# Fitting a nanobody to a nonpolar site on a bacterial hydrolase fold

A surface rich in aromatic and aliphatic side chains offers a binder plenty to bury, but few polar groups to fix its orientation. The problem is to cover that surface closely without crowding it or stranding a polar group away from water. Here the target was an alpha/beta hydrolase-fold protein from Bacillota, possibly one domain of a longer chain, and the binder was a nanobody. All structures and binding changes described here were computed, and none was measured.

Target sequence: MDTLRFLTEQAIPSLKQQFDLLENIKIILGGYSLAGLFALWASTQTKLFYGVAAASPSVWFPGWMEFEQQHPIQAQHVYLSLGDKEEHTKNAVMAVVGDNIRALHSRLAERGTDCTLEWNSGGHFKDSDMRAAKAFRWMMEEHT

Starting nanobody: EVQLVESGGGLVQAGGSLRLSCVASGIQGLRGAGAWYRQPPGNERDWVATISTIFILYADSVKGRFTVSRDNAKNTLYLQMNSLEPEDTATYYCWDYPGEIWGQGTLVTVSS

Folding the sequences together gives this model.
């Protein structure tokens, strides 16, 4: 809440003024892991974000899938990715991350959201900077 | 190795309040995320609230009435329940990341 309020009430307005941006400029929020989940959650709270770029988001968080079902993500464009070994963790709660991200992708697709689910090689901590970059690249490119 | 002990349940009239506690003992305690679930009589366990370092989530049925919090020094997760309704009657369980452990639960009965 405090972080989202800072973004919406101070940071984004300040950037628009500082760089003379158009009022209707498209805003993308993204992140890796817990920050990826934050970006998804933020899009349930406001229509401000044109797109969400969530790489390896922590969608295993207890209650997240139930919350999102009742408070849908509002962004029109959503990138999801996950490392292909992340769901093979011995942590039983985190191991549902693969099932959850597949279910989330299906929900978004059923709602007509422009979305994708990309699988990366490896576990949670491999190439996180490159995986985050791929997420934003997908957002900046036109999709077919 | 990690144990969770819930307490604070009891019988309360509708409109009343209760504060539940969940004390974690053992090596790790509460480090990342904590959650409350409840199981109404004859029903499956339902998610109630989750707390983490960056945000807090509530089920719609309890939002505005329940508040989850934690005291890291005491390894304790709390659930403040206000404006209780008969529909809140359930056994309440806490859950702790990374422990993956459930407590035995504490019964809350809300009479009309």
């Amino acid at each position: 809440m405090d972080t989202l309020r800072f973004l919406t009430e101070q940071a984004i307005p300040s950037l628009k003024q500082q760089f003379d941006l158009l009022e209707n400029i498209k805003i993308i929020l993204g992140g890796y892991s817990l920050a990826g989940l934050f970006a998804l959650w933020a899009s349930t709270q406001t229509k401000l974000f044109y797109g969400v770029a969530a790489a390896s988001p922590s969608v295993w968080f207890p209650g997240w899938m139930e919350f999102e079902q009742q408070h849908p993500i509002q962004a029109q464009h959503v990138y999801l990715s996950l490392g292909d070994k992340e769901e093979h963790t011995k942590n039983a709660v985190m191991a549902v991350v693969g099932d959850n991200i597949r279910a989330l992708h299906s929900r978004l697709a059923e709602r007509g959201t422009d979305c994708t689910l990309e699988w990366n090689s490896g576990g949670h901590f491999k190439d996180s900077d490159m995986r985050a970059a791929k997420a934003f690249r997908w957002m900046m490119e036109e999709h077919t | 190795e990690v144990q969770l002990v819930e307490s604070g349940g009891g019988l309360v009239q509708a409109g009343g309040s209760l504060r539940l506690s969940c004390v974690a003992s053992g090596i790790q305690g509460l480090r990342g995320a904590g959650a409350w679930y409840r199981q109404p009589p004859g029903n499956e366990r339902d998610w109630v609230a989750t707390i983490s370092t960056i945000f807090i989530l509530y089920a719609d049925s309890v939002k505005g009435r329940f508040t989850v919090s934690r005291d890291n020094a005491k390894n304790t997760l709390y659930l403040q329940m206000n404006s209780l309704e008969p529909e809140d009657t359930a056994t309440y369980y806490c859950w702790d990341y990374p422990g993956e452990i459930w407590g035995q639960g504490t019964l809350v009965t809300v009479s009309s």

Residues are numbered sequentially along each chain, not by an antibody scheme.

In the starting model, the target's Trp60, Phe61 and Pro62 loop lay at the center of the site, met by all three CDRs and by framework residues. CDR2 also covered the target's helical Leu34, Leu37, Phe38 and Phe67, while CDR3 reached its Asn91, Val93 and Met94. Each step mutated the best design so far and was compared with it.

## Step 1. Binder positions 50 and 57

With leucine in place of Thr50 and isoleucine in place of Leu57, both in CDR2, the design ranked worse. Thr50 had packed on the target's Phe61 and hydrogen-bonded to the backbone of Pro62, while Leu57 had rested on Phe67. Leucine cannot make that side-chain hydrogen bond, a possible cost, but the variant had no reliable pose in which to check. The starting design was kept.

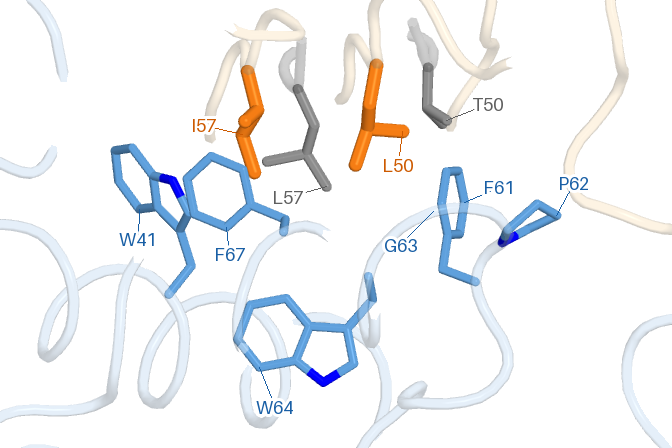
Leu50 and Ile57 near the target's Phe61, Pro62 and Phe67, with old side chains gray, new ones orange and target residues blue. These views use one predicted model apiece and draw its polar contacts as dashes; the text follows the consensus of the predictions, so the two can differ.

## Step 2. Binder position 95

Phenylalanine in place of Trp95 was computed to be unfavorable. This CDR3 tryptophan had lain against the target's Pro62 and Val93. The variant could not be placed with confidence, so the contacts did not explain the result, and tryptophan stayed.

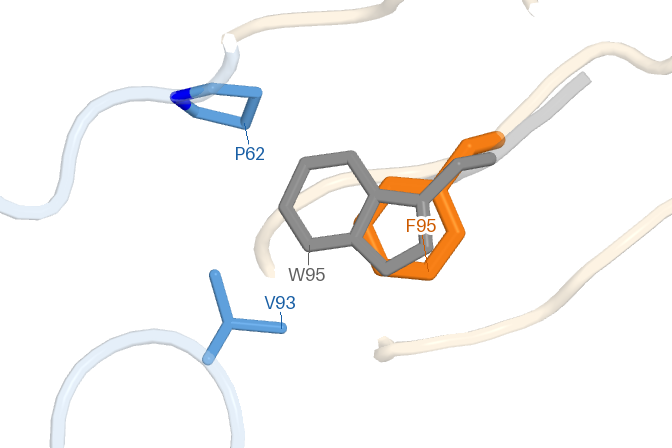
Phenylalanine in place of Trp95, with the target's Pro62 and Val93.

## Step 3. Binder positions 33 and 58

With leucine in place of Ala33 and tryptophan in place of Tyr58, the nanobody was predicted to bind much more tightly. In CDR1, alanine had reached only the target's Phe61, whereas leucine spanned Trp60, Phe61 and Pro62. CDR2 position 58 merely grazed the target's Phe67 with either ring, and the binder's Phe55 lost contact with Phe38.

Fuller coverage of the loop may have contributed, but the two mutations were not separated. Both were carried forward as the best design so far.

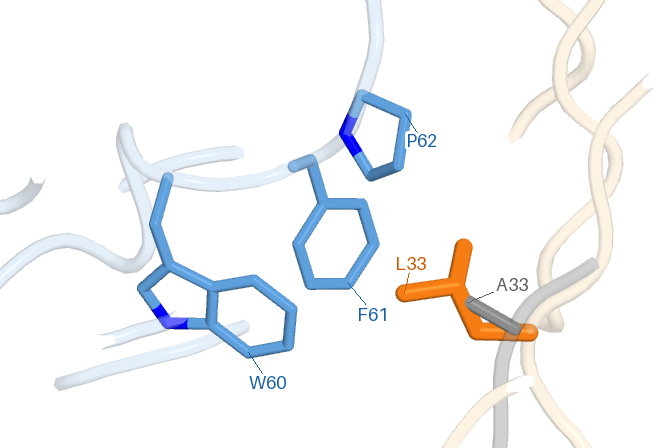
Leucine in place of Ala33, beside the target's Trp60, Phe61 and Pro62.

## Step 4. Binder position 97

Phenylalanine in place of Tyr97 was predicted to be harmless, ranking about the same. Both CDR3 rings packed on the target's Trp60 and Met94, suggesting that the tyrosine hydroxyl added little. With no gain, tyrosine was retained.

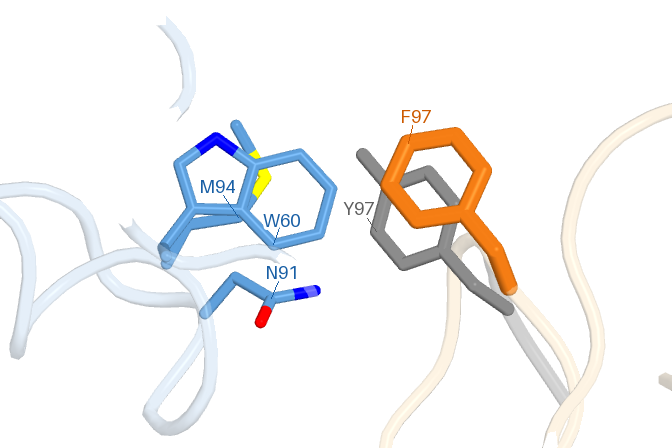
Phenylalanine in place of Tyr97, near the target's Trp60, Asn91 and Met94.

## Step 5. Binder positions 33 and 55

The modelled interface deteriorated sharply with phenylalanine in place of Leu33 and tyrosine in place of Phe55. Leu33 had covered the central loop, and Phe55 had sat among the target's Leu37, Trp41 and Phe61. A bulkier ring at 33 or a hydroxyl in the nonpolar surroundings of 55 could have interfered, but no dependable pose emerged to distinguish them. Neither was kept.

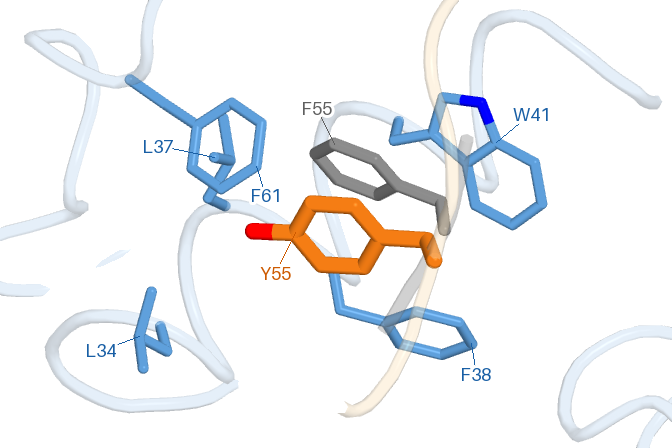
Tyrosine in place of Phe55, among the target's Leu37, Phe38, Trp41 and Phe61.

## Step 6. Binder positions 33 and 55

Valine in place of Leu33, together with asparagine in place of Phe55, ranked far worse. Valine held the target's Trp60 and Phe61 but fell short of Pro62. Asparagine hydrogen-bonded to the backbone of the target's Leu34 and touched Phe38 and Phe61, giving up Leu37 and Trp41. The binder's Trp47 also gained a hydrogen bond to the target's Pro62 backbone.

The new polar bonds apparently did not repay the lost nonpolar packing, and the pair was dropped.

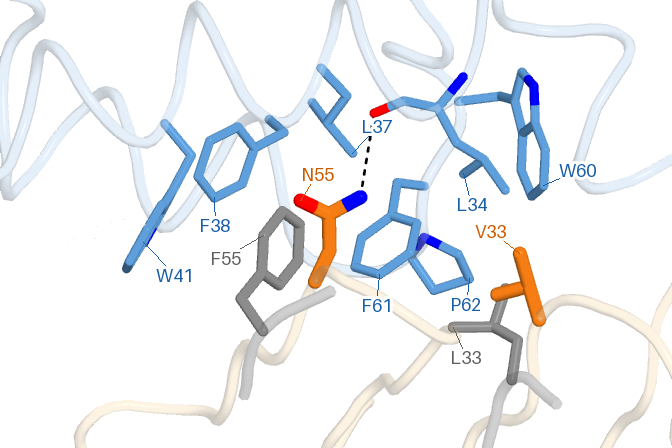
Val33 and Asn55 with the target's Leu34, Leu37, Trp41 and Trp60 to Pro62.

## Step 7. Binder positions 33 and 97

Glycine in place of both Leu33 and Tyr97 was computed to be strongly unfavorable. Gly33 made no lasting contact, and Gly97 only brushed the target's Asn91. Both original side chains had packed on the target's Trp60, so removing them probably uncovered the loop and may also have loosened the CDRs. The binder's Phe55 picked up Leu34 and Phe38 on the target, but the variant was discarded.

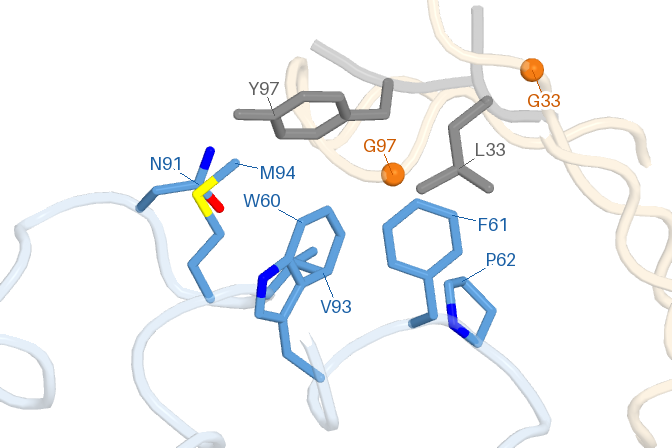
Glycines at binder positions 33 and 97, with the target's Trp60, Phe61, Pro62 and Met94.

## Step 8. Binder positions 95 and 100

With phenylalanine in place of Trp95 and glutamine in place of Glu100, binding was predicted to be much weaker. Trp95 had contacted the target's Pro62 and Val93, while Glu100, also in CDR3, had only skimmed Asn91, Ala92 and Val93. The pose became uncertain. Because Phe95 had been unfavorable alone, this revealed little about removing the glutamate's charge. Neither mutation was adopted.

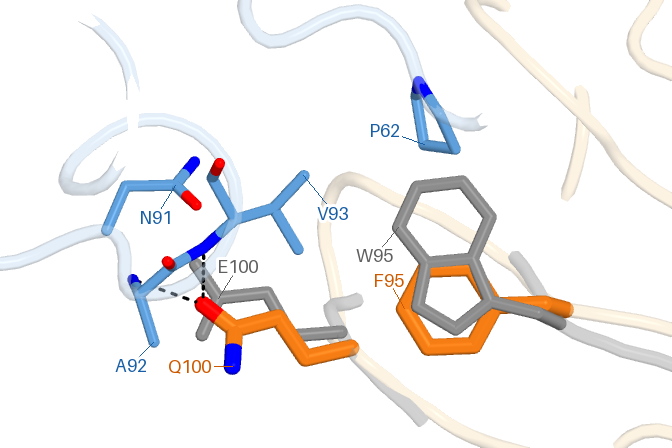
Phe95 and Gln100 near the target's Pro62, Asn91, Ala92 and Val93.

## Step 9. Binder position 54

The modelled interface improved with leucine in place of Ile54. Both isomers packed on the target's Leu34 and Phe38, but the neighboring Phe55 of CDR2 now touched those residues too. Elsewhere, the binder's Leu33 lost the target's Pro62, and its Ser52 lost Phe61.

Moving the branch point one carbon away from the backbone may have let CDR2 settle better against the helix. Leu54 joined Leu33 and Trp58 in the best design so far.

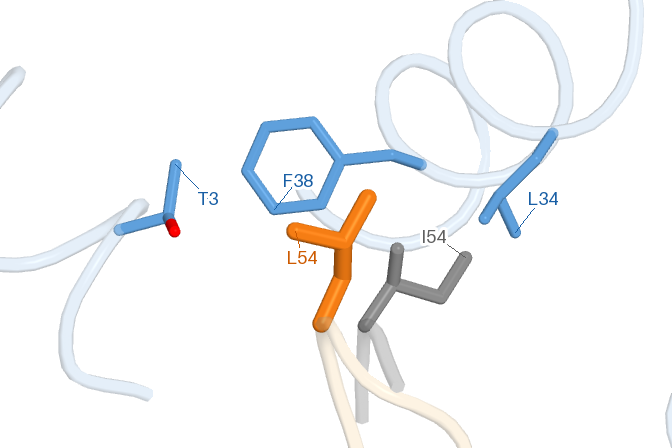
Leucine in place of Ile54, with the target's Thr3, Leu34 and Phe38.

## Step 10. Binder position 97

Serine in place of Tyr97 was predicted to be harmful. Packing on the target's Trp60 and Met94 disappeared, and the binder's Phe55 slipped off Phe61. Set beside step 4, this suggested that the ring was the useful part of tyrosine, since a small hydroxyl-bearing side chain could not replace it. Tyr97 remained.

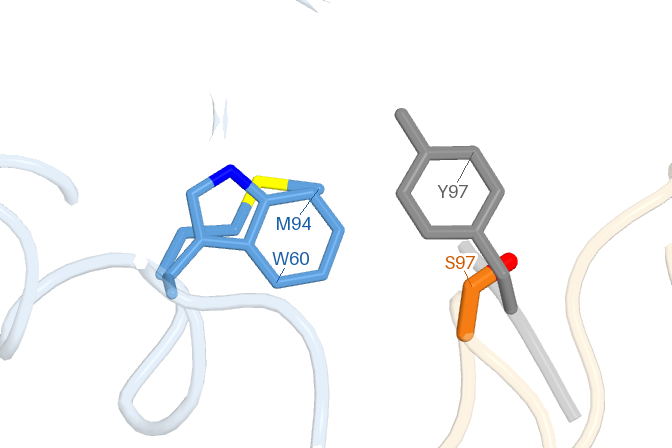
Serine in place of Tyr97, beside the target's Trp60 and Met94.

## Step 11. Binder positions 33 and 50

The design ranked far worse with tyrosine in place of Leu33 and methionine in place of Thr50. Tyr33 kept the target's Phe61 but traded Trp60 for Leu34. Met50 packed on Phe61 and Pro62, without threonine's hydrogen bond to the Pro62 backbone. The binder's Phe55 also lost the target's Leu34 and Phe61. Two larger side chains may have crowded the loop, though their separate effects were unknown. Both were set aside.

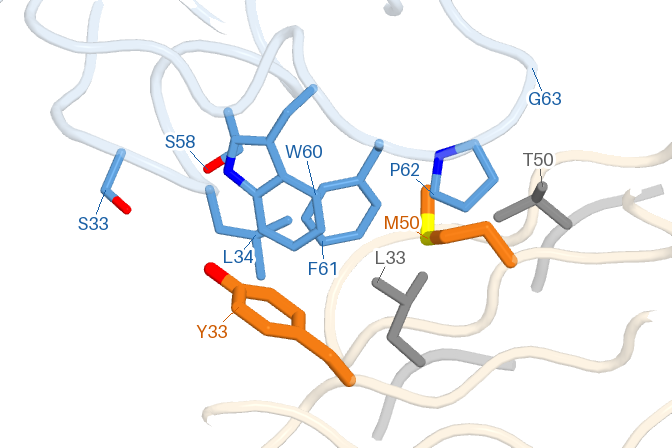
Tyr33 and Met50 around the target's Leu34, Trp60, Phe61 and Pro62.

## Step 12. Binder positions 57 and 59

Serine in place of Leu57, combined with tyrosine in place of Ala59, was predicted to bind far more weakly. Leucine had packed on the target's Trp64 and Phe67. Serine instead met Gly63 and hydrogen-bonded to its backbone. Next along CDR2, Ala59 had scarcely reached the target's Glu66, and Tyr59 found no stable partner.

The binder's Leu54 and Phe55 also lost packing on the target's Leu34, and Phe55 left Leu37. Again, hydrogen bonding seemed a poor exchange for nonpolar contact, and the pair was not kept.

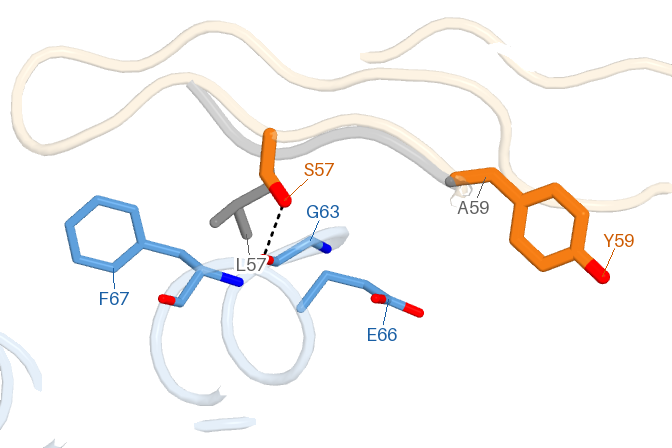
Ser57 and Tyr59 near the target's Gly63, Glu66 and Phe67, with the old binder laid onto the new pose.

## Step 13. Binder position 33

Asparagine in place of Leu33 left the ranking essentially unchanged. It kept the target's Phe61 and lost Trp60, while the binder's Phe55 lost Phe61. Asparagine resembles leucine in shape but is polar, so size may have mattered more here than hydrophobicity. The result also cautioned against crediting step 3 to leucine's extra contacts alone. Leu33 was retained.

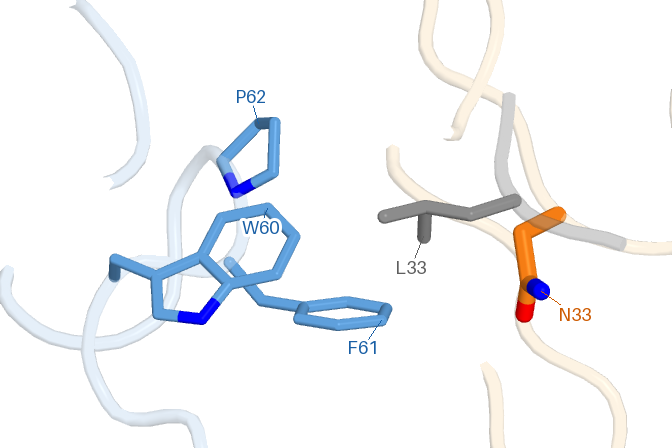
Asparagine in place of Leu33, next to the target's Trp60, Phe61 and Pro62.

## Step 14. Binder positions 50 and 97

Arginine in place of both Thr50 and Tyr97 was computed to be highly unfavorable. It removed the hydroxyl that bonded to the target's Pro62 backbone and the ring that covered Trp60 and Met94. Long, charged side chains are costly to bury against such residues, but without a trustworthy pose that explanation remained tentative. The arginines were dropped.

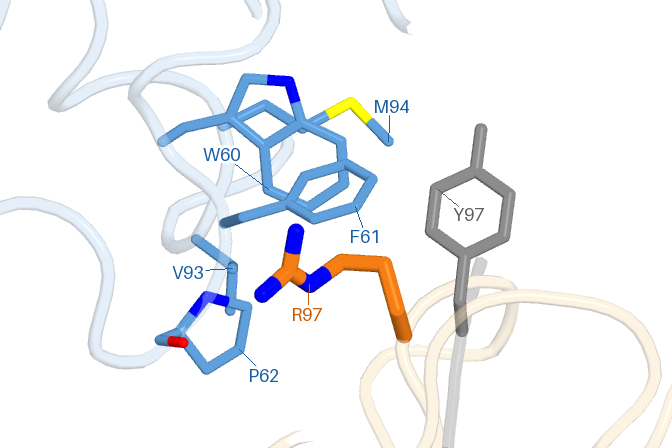
Arginine in place of Tyr97 near the target's Trp60, Val93 and Met94, with the variant laid onto the earlier design's pose.

## Step 15. Binder position 52

With tryptophan in place of Ser52, the modelled interface deteriorated greatly. Serine had made only glancing contact with the target's Phe61, whereas tryptophan packed on both Phe61 and Leu34. However, the binder's Leu54 lost the target's Leu34 and Phe38, and its Phe55 lost Leu34. The indole appeared to gain contacts by displacing its CDR2 neighbors from the helix. Serine stayed.

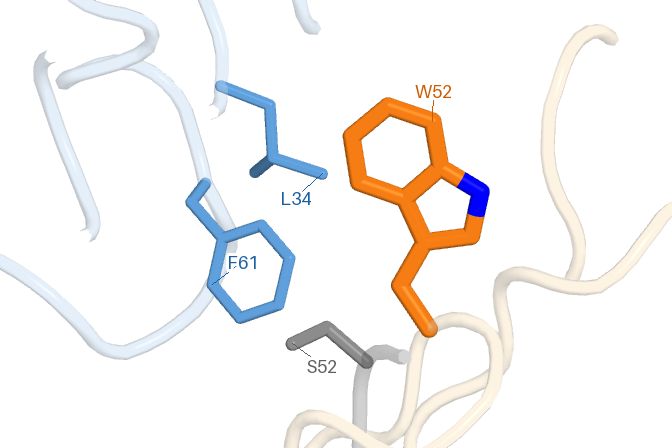
Tryptophan in place of Ser52, with the target's Leu34 and Phe61.

## Step 16. Binder positions 57 and 95

Isoleucine in place of Leu57, together with valine in place of Trp95, was predicted to be helpful. Ile57 kept the target's Trp64 and Phe67 and added Gly63. Val95 gave up tryptophan's contacts with Pro62 and Val93 and made no persistent ones of its own. The binder's Leu33 and Thr50 gained packing on the target's Pro62, and Ser52 regained Phe61. Meanwhile, Phe55 lost the target's Leu34 and Phe61, and Tyr97 lost Trp60.

The nanobody may have reseated around the loop, but neither mutation could be credited alone. Ile57 had been in an unfavorable pair in step 1, and phenylalanine at 95 had ranked worse, so a smaller residue there was no general rule. Both mutations entered the best design so far.

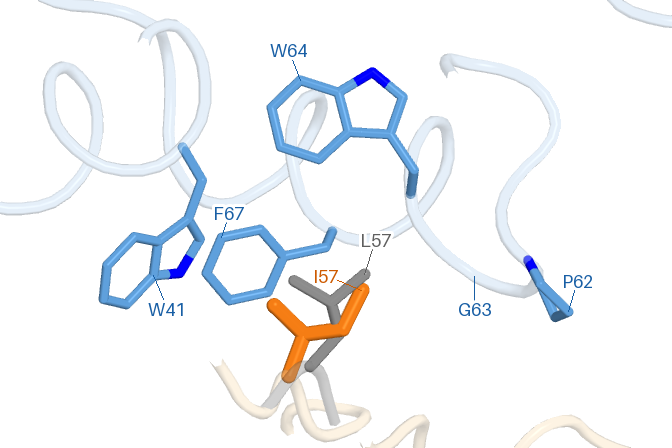
Isoleucine in place of Leu57, with the target's Gly63, Trp64 and Phe67.

## Step 17. Binder positions 53 and 55

With serine in place of Thr53 and tyrosine in place of Phe55, the design ranked much worse. Position 53 in CDR2 lost its faint contact with the target's Leu34. Tyr55 kept Trp41 but no longer packed on Leu37 or Phe38, and the binder's Trp47 came off the target's Pro62. As in step 5, the added hydroxyl may have suited this nonpolar patch poorly, though it was never tested alone. The pair was discarded.

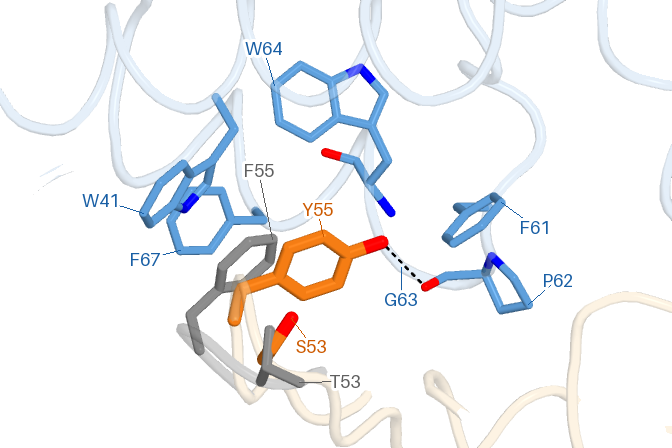
Ser53 and Tyr55 with the target's Trp41, Phe61 and Trp64, with the old binder laid onto the new pose.

## Step 18. Binder position 100

Threonine in place of Glu100 was predicted to weaken binding. Both residues packed on the target's Val93. The binder's Ala35 and Tyr37 gained contact with the target's Pro62 as Leu33 lost it, shifts that did not clearly explain the outcome. Glutamate was kept.

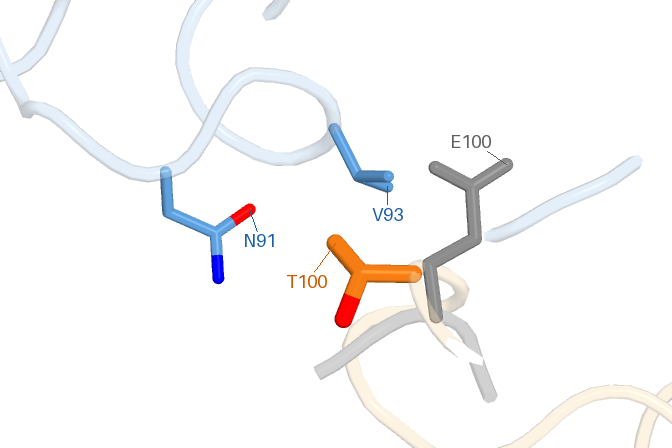
Threonine in place of Glu100, near the target's Asn91 and Val93.

## What this target wants from a binder

The best design overall came from step 16 and carried Leu33, Leu54, Ile57, Trp58 and Val95. It ranked far better than the start, and its interface was modelled with confidence.

Final nanobody: EVQLVESGGGLVQAGGSLRLSCVASGIQGLRGLGAWYRQPPGNERDWVATISTLFIIWADSVKGRFTVSRDNAKNTLYLQMNSLEPEDTATYYCVDYPGEIWGQGTLVTVSS

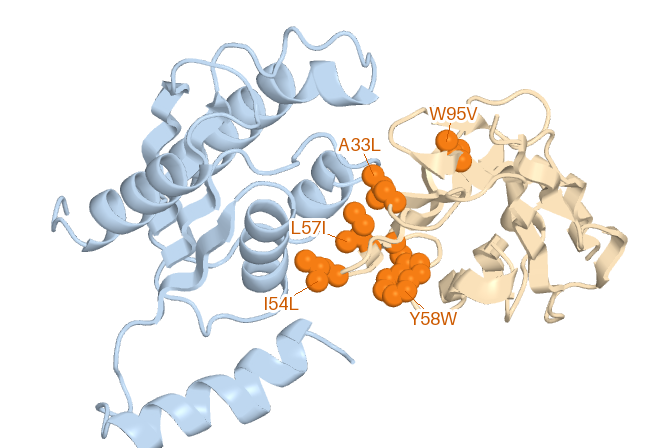
The final complex, with the target pale blue, the binder pale orange and side chains that differ from the start shown as orange spheres.

Around the target's Trp60 to Pro62 loop, the predictions favored a medium-sized side chain at binder position 33, either leucine or asparagine, and a small serine at 52. They also favored keeping Thr50, with its hydrogen bond to the Pro62 backbone, although it was only ever replaced alongside another mutation.

Against the helices, they favored nonpolar CDR2 residues: Leu54 on the target's Leu34 and Phe38, Phe55 on Leu37, Phe38 and Trp41, and Ile57 on Gly63, Trp64 and Phe67. Ile57 was supported only in combination with Val95, and Trp58 only with Leu33.

In CDR3, they favored an aromatic ring at 97, which finally lay on the target's Pro62 and Val93, and glutamate over threonine at 100. The binder's Pro98 packed on the target's Met94 and hydrogen-bonded through its backbone to Asn91. In the framework, Trp47 covered the target's Pro62, Gly63 and Glu66, and Asp60 hydrogen-bonded to His71. None of those three binder positions was varied.

The predictions disfavored bulk at 52, phenylalanine at 95, loss of the ring at 97, and the pairs that put polar side chains at 55 or 57. Overall, they favored well-fitted nonpolar packing over added size or hydrogen bonds gained at its expense.